Side-chain replacements in an antibody Fv against CadC

The target was the bacterial cadmium resistance transcriptional regulatory protein CadC.

Target sequence: MPISEYELVMKAVGDGTRARILKLLENGELCVSDIRKVLFLGQSTVSQHLSLLRKAGLVDIRRQGRRSVYSLTACRSNRYAAPMLALLLGWLGDDSRVRADRRRLARLAKAGGSAPARPTDG

Starting Fv, numbered sequentially along each chain: VH: EVQLVESGGGLVQPGGSLRLSCAASGFTISSYEMHWVRQAPGKGLEWVASINTNDGSTSYADSVKGRFTISADTSKNTAYLQMNSLRAEDTAVYYCARGPPTTKSSSKEYIGWLYWGQGTLVTVSS VL: DIQMTQSPSSLSASVGDRVTITCRASQSILLYLAWYQQKPGKAPKLLIYSATKLQSGVPSRFSGSRSGTDFTLTISSLQPEDFATYYCQQDLTGYPVTFGQGTKVEIK

Here is the predicted structure of the unmutated complex.
């Protein structure tokens, strides 16, 4: 049902924390522990946000050893998800919290945390 | 084993019609987007049409809109391309391809357009 | 519509050379780009999906990268079997699918 898919995507992206998570995932897949460190949130809170994003078809999950890692969706389960993600790429780049989140992620990667996938990494 | 087999190509006069079939096996087409792509002799790949077989939505290249219709019969696990008002520039090998999954799944492994048929030749000539 | 500008249209290289092929999208397509190899008389073969992910069974000498709307296919050490034409493809939901015009790779 197109209107149900629309509602899921719009409700999912309408939250500031979930928007920040999506902006972080633009640079590659991340596990819950990296996301919570960047956003200063508890693991259960981050997992709840990721569950809502997954239900809306905005993120995919895969197992990496004992961890679950999340990425922006490559599936077509919701027709509004990928176009929304493409639009979001051009939005919020000037937001101070989004910029701070990106700087924290970059510092975490330098300190031996989970590195975001670079375009040249397979 | 996943397979796609195109059929229905042939020689047709301008203004004529053909229906191409893409019989799928080894997967259920209702779980994936299905696509038609054509390649004129000596030329590159050109997308023609797509169907999301789960919700029935379709899309078409501008060059074929109003003349071509993509459809699917899930009971036969087959996609179709009805081609009407054919023109010389429609001469090409026509491939069907399986696109991304359409079903909701956070754990489903994503594979791009991995499976293609071997193509069926359509020649539109006086 | 989203245009994919692929370059070069052809190239010649020796066995062992590093080869790069580029595609530029006319707007953001994020990660929704694939690379295909096609040999004469054959269907296209998927090499790279989601801009950077190597398809199972594809030799590791192939890699893909993304920087903004610029995408690159790299063959780190060209082999005789890599003689083929290569295509990039964008597949962003809601837009017509488009391919680059292709790059023919010839072995010297």

None of these antibodies was made or tested, so all structures and binding effects are predictions.

The first variant combined heavy-chain N52F and P100K. N52 had grazed target R76, and P100 had rested against it. Predicted affinity decreased sharply, and no reliable binding pose emerged. A bulky ring or a positive charge beside that arginine could have been responsible.

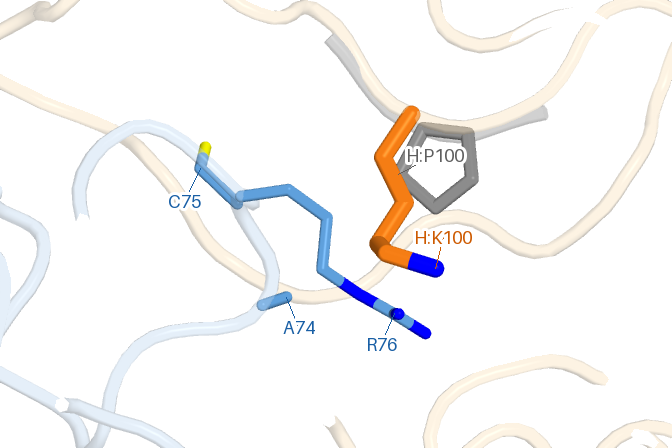
Heavy-chain P100K, overlaid on the earlier pose near target A74, C75 and R76, with the old side chain gray, the new one orange and target residues blue. These views use one predicted model apiece and draw its polar contacts as dashes; a bond that most other predictions lack is treated as absent in the text.

Next came heavy-chain T102W with light-chain T93I. T102 had brushed target R76 and S77, while T93 had hydrogen-bonded to R76 and packed against R76, R79 and P83. The calculation strongly disfavored the pair and could not place the Fv with confidence. Crowding by tryptophan and loss of threonine's hydroxyl were both plausible causes.

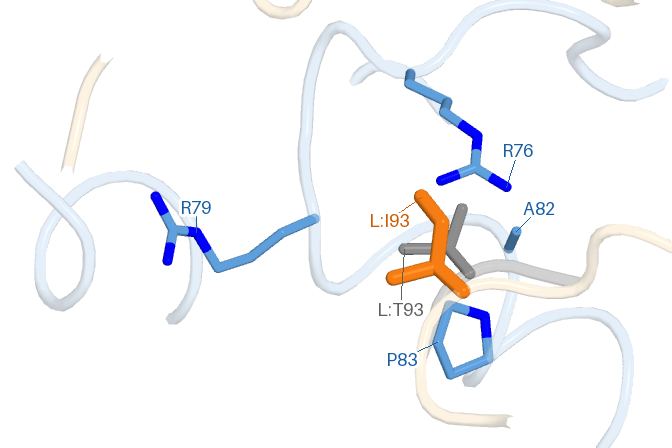
Light-chain T93I beside target R76, R79, A82 and P83.

Heavy-chain N52D, at the edge of target R76, was paired with light-chain T52Q, where threonine had lain against target P119. Predicted affinity was essentially unchanged, and the starting Fv remained the working design. Aspartate only skimmed target R79, and glutamine R118 through D121, apparently adding little.

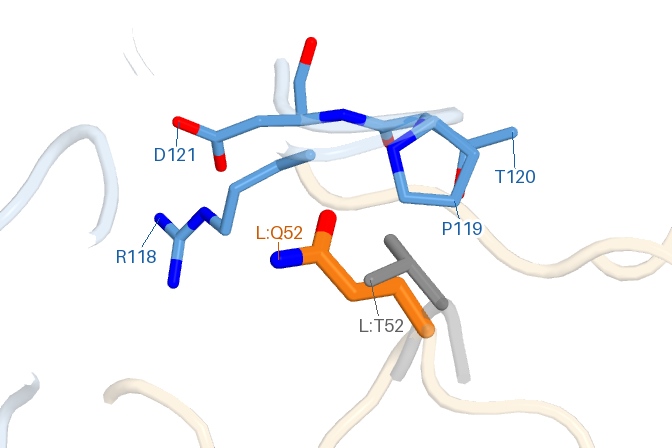
Light-chain T52Q with target R118 through D121.

Light-chain S28V and L92F replaced a serine loosely touching target A86 and L89 and a leucine packed against A82 and A86. This variant underperformed in silico and had no dependable pose. Either larger side chain may have fitted poorly against this helical surface.

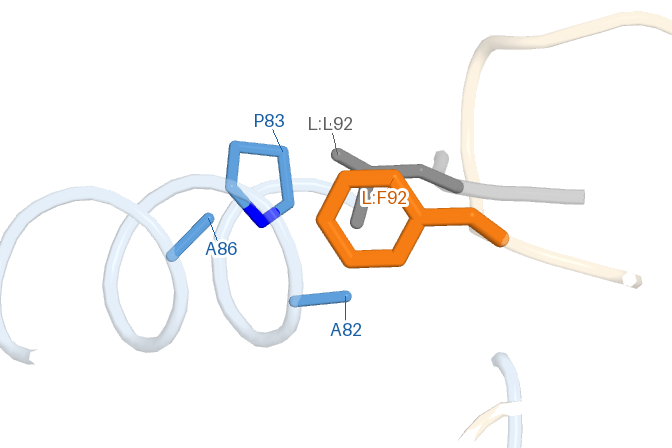
Light-chain L92F near target A82, P83 and A86.

Light-chain S28T alone then altered the same serine near target A86 and L89. The modelled interaction got weaker, again leaving the pose uncertain. Threonine kept the hydroxyl but, like valine, branched next to the backbone, suggesting that shape mattered here.

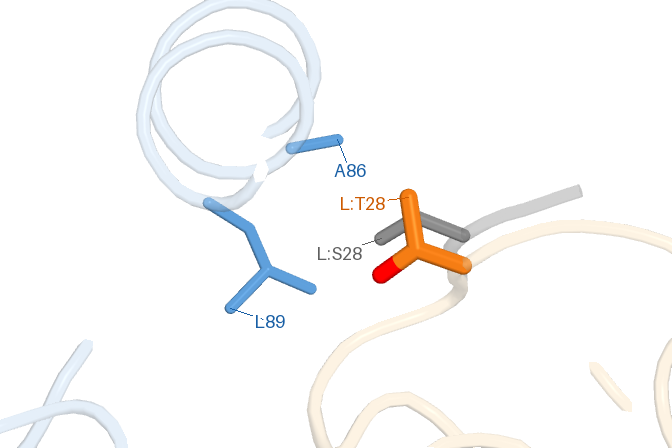
Light-chain S28T beside target A86 and L89.

Heavy-chain E109V changed a glutamate with no lasting target contact, while light-chain T93S changed the threonine lying on target R76, R79 and P83. Predicted affinity increased, and both replacements entered the working design. V109 packed against target A74 and C75, and S93 touched R76 and hydrogen-bonded to the R79 backbone. Elsewhere, light-chain L31 gained packing on target L72, and light-chain R66 lost its hydrogen bond to the target E26 backbone. The added packing may have helped, but neither replacement could be credited alone.

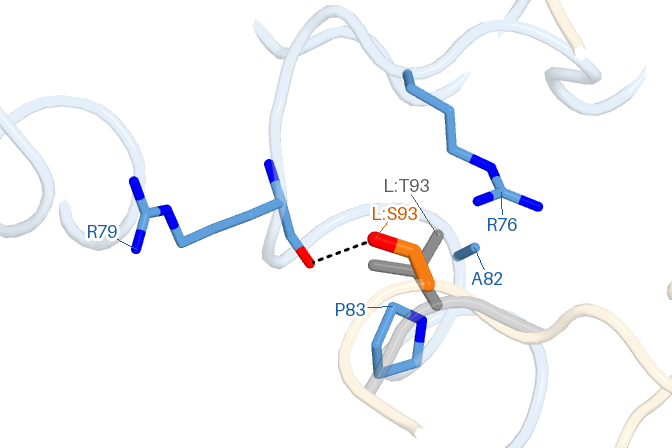
Light-chain T93S among target R76, R79, A82 and P83.

Light-chain L31F replaced the leucine now resting on target L72. The calculation favored it, and it was kept. Phenylalanine met the same residue, probably covering its nonpolar side chain more fully with a broad ring.

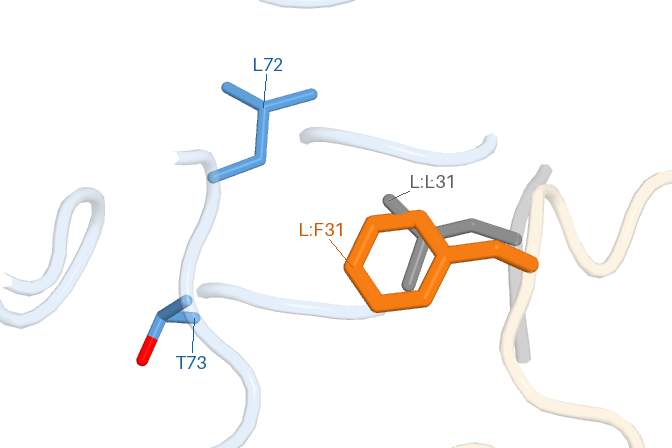
Light-chain L31F next to target L72 and T73.

Heavy-chain V109D and Y110F followed. The valine had packed against target A74 and C75, and the tyrosine had just reached A74. The variant performed about equally in silico and was not adopted. D109 lightly touched target D60 and A74, and F110 still grazed A74. Unless the two changes offset each other, valine's packing was not essential.

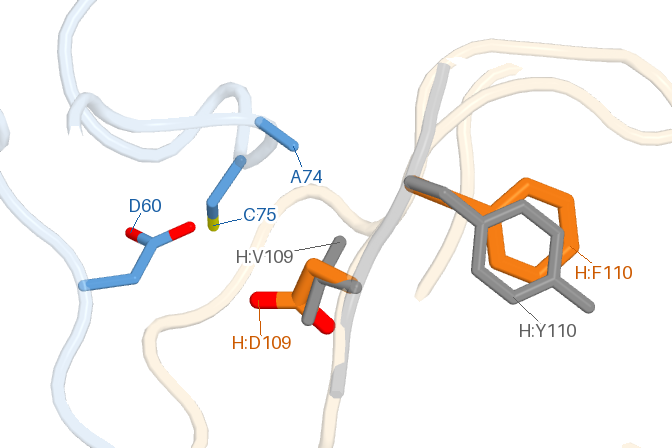
Heavy-chain V109D and Y110F with target D60, A74 and C75.

Heavy-chain S105D was combined with light-chain D91T. S105 had skimmed target R54, I61 and C75, whereas D91 had held R76 through a salt bridge and a backbone hydrogen bond. The result was expected to be a weaker binder. T91 hydrogen-bonded to R76 but could not pair with its charge, D105 only brushed R54, and heavy-chain K104 traded packing on target R54 for S77. The lost salt bridge was a likely cause, though it was not isolated.

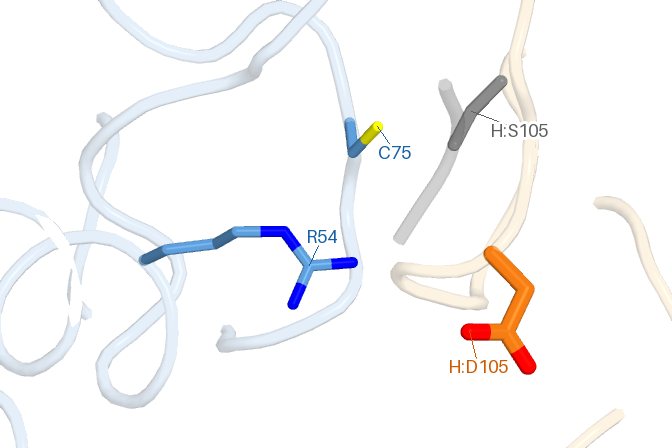
Heavy-chain S105D near target R54 and C75.

Heavy-chain S106G removed a side chain in faint contact with the target strand at I61, R62 and R63. Predicted affinity decreased. The pose shifted, leaving glycine just within reach of target R67 and V69. Greater backbone freedom may have unsettled this loop, CDR-H3.

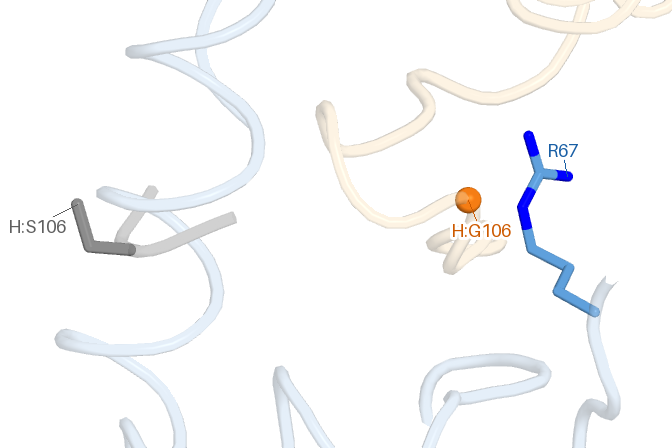
Heavy-chain S106G near target R67, with the earlier binder overlaid on the new pose.

Light-chain S28G and L30Y came next. By then S28 hydrogen-bonded to the backbone of target A86, and L30 sat against L85, A86 and L89. The pair was disfavored by the calculation. Glycine lost the hydrogen bond, while tyrosine bonded to the target E26 backbone and packed against E26, L72, A86 and L89. Its wider reach apparently did not repay the loss of the serine bond or of leucine's fit against L85.

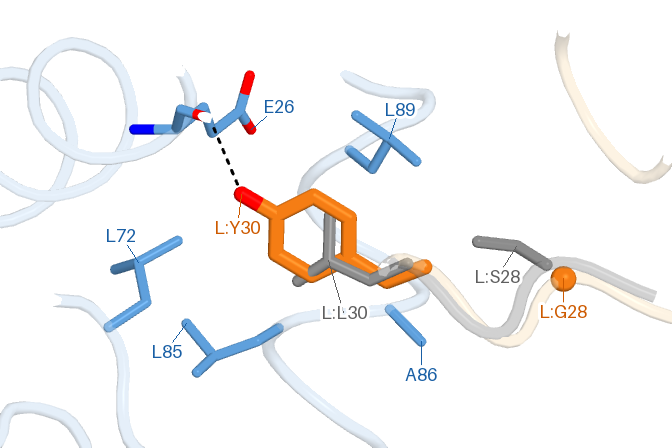
Light-chain S28G and L30Y with target E26, L72, L85, A86 and L89.

Heavy-chain I111V and light-chain F31H altered residues packed against target A74 and L72, respectively. The modelled interaction weakened. Valine retained its contact, but histidine held none consistently, suggesting that a smaller, polar ring suited L72 poorly.

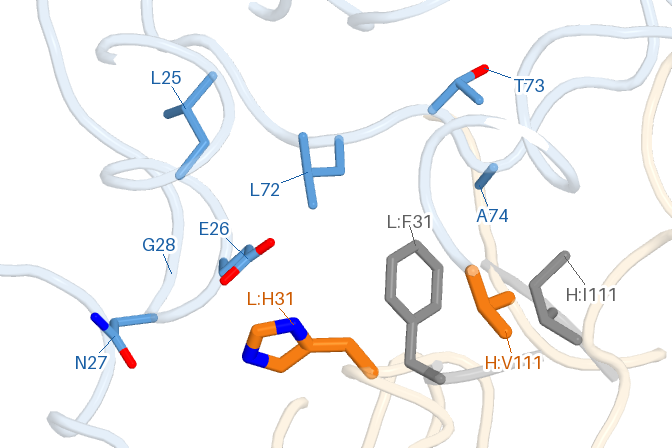
Light-chain F31H and heavy-chain I111V with target L25 through G28 and L72 through A74.

Heavy-chain P100L replaced the proline on target R76, while light-chain F31L restored the original residue opposite target L72. This variant underperformed the working design in silico. L100 still lay against R76, but L31 had no persistent contact. That agreed with the earlier preference for phenylalanine and left the effect of losing proline unresolved.

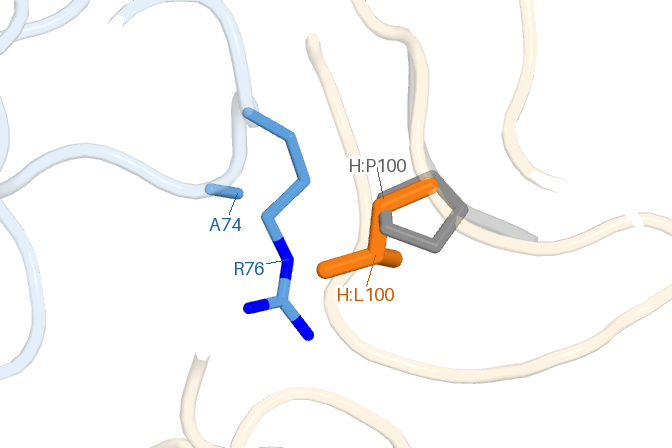
Heavy-chain P100L beside target A74 and R76.

Heavy-chain K104N was paired with light-chain S93E. The lysine had leaned on target R54 and K55, and the serine had touched R76 and bonded to the R79 backbone. The modelled interaction got stronger, and both were carried forward. N104 packed against target D60 and C75 and hydrogen-bonded to the I61 backbone. E93 lay along R76 and R79, forming a salt bridge with R76. Removing a positive charge from one basic patch and adding a negative charge at another could each have helped.

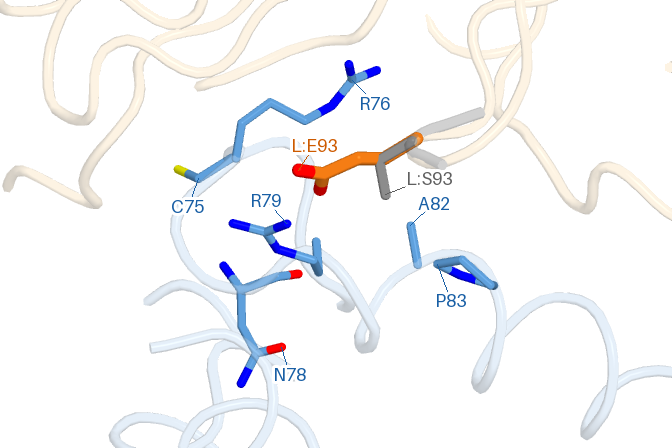
Light-chain S93E among target C75, R76, N78, R79, A82 and P83.

Light-chain I29L and E93Y changed an isoleucine grazing target A86 and the glutamate bridged to target R76. The variant outperformed the working design in silico and took its place. L29 still only grazed A86, while Y93 gave up the salt bridge and packed against R76, N78 and R79. Light-chain Y95 gained contact with target P83, and heavy-chain K108 approached the like-charged target R62. Broader packing may have outweighed the electrostatic costs, although I29L could also have contributed.

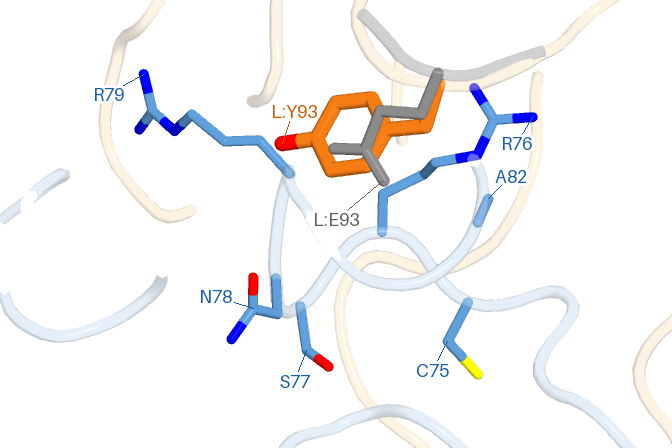
Light-chain E93Y with target C75 through R79 and A82.

This variant was the best overall and was expected to be a much stronger binder than the starting Fv, with a confidently modelled interface. It carried heavy-chain K104N and E109V and light-chain I29L, L31F and T93Y.

Final sequence: VH: EVQLVESGGGLVQPGGSLRLSCAASGFTISSYEMHWVRQAPGKGLEWVASINTNDGSTSYADSVKGRFTISADTSKNTAYLQMNSLRAEDTAVYYCARGPPTTNSSSKVYIGWLYWGQGTLVTVSS VL: DIQMTQSPSSLSASVGDRVTITCRASQSLLFYLAWYQQKPGKAPKLLIYSATKLQSGVPSRFSGSRSGTDFTLTISSLQPEDFATYYCQQDLYGYPVTFGQGTKVEIK

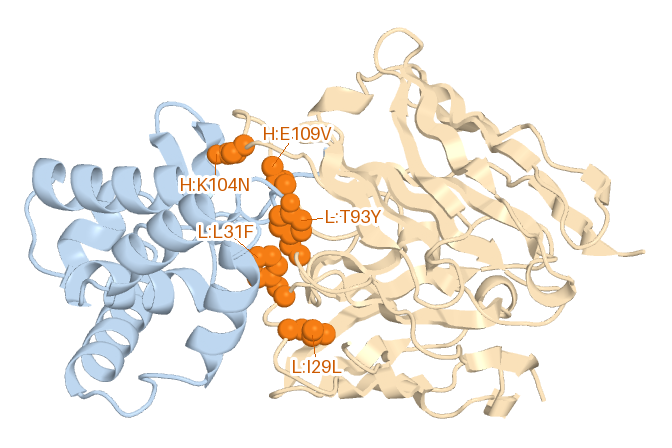
The whole final complex, with CadC pale blue, the Fv pale orange and side chains that differ from the start as orange spheres.

The predictions favored a binder that surrounded target R76, with salt bridges from light-chain D91 and heavy-chain E33, packing from heavy-chain P100, and hydrogen bonds to its backbone from heavy-chain N52 and P101. Alongside them, light-chain position 93 accepted several side chains bearing polar groups, with tyrosine in the best design. Neutral, polar heavy-chain N104 met the target strand at D60 and I61.

On the nonpolar surfaces, the clearest preference was for phenylalanine at light-chain position 31 against target L72, the only predicted gain traced to a single replacement. The favored design also placed light-chain L30 and L92 on the helical patch from target A82 to L89, with small, hydrogen-bonding light-chain S28 beside them, and aliphatic heavy-chain V109 and I111 on target A74.

The calculations argued directly against threonine at light-chain position 28 and glycine at heavy-chain position 106. Less certainly, because the replacements came in pairs, they discouraged large aromatics at heavy-chain positions 52 and 102 or light-chain positions 30 and 92, lysine at heavy-chain position 100, histidine at light-chain position 31, isoleucine at light-chain position 93, and loss of the charge on light-chain D91.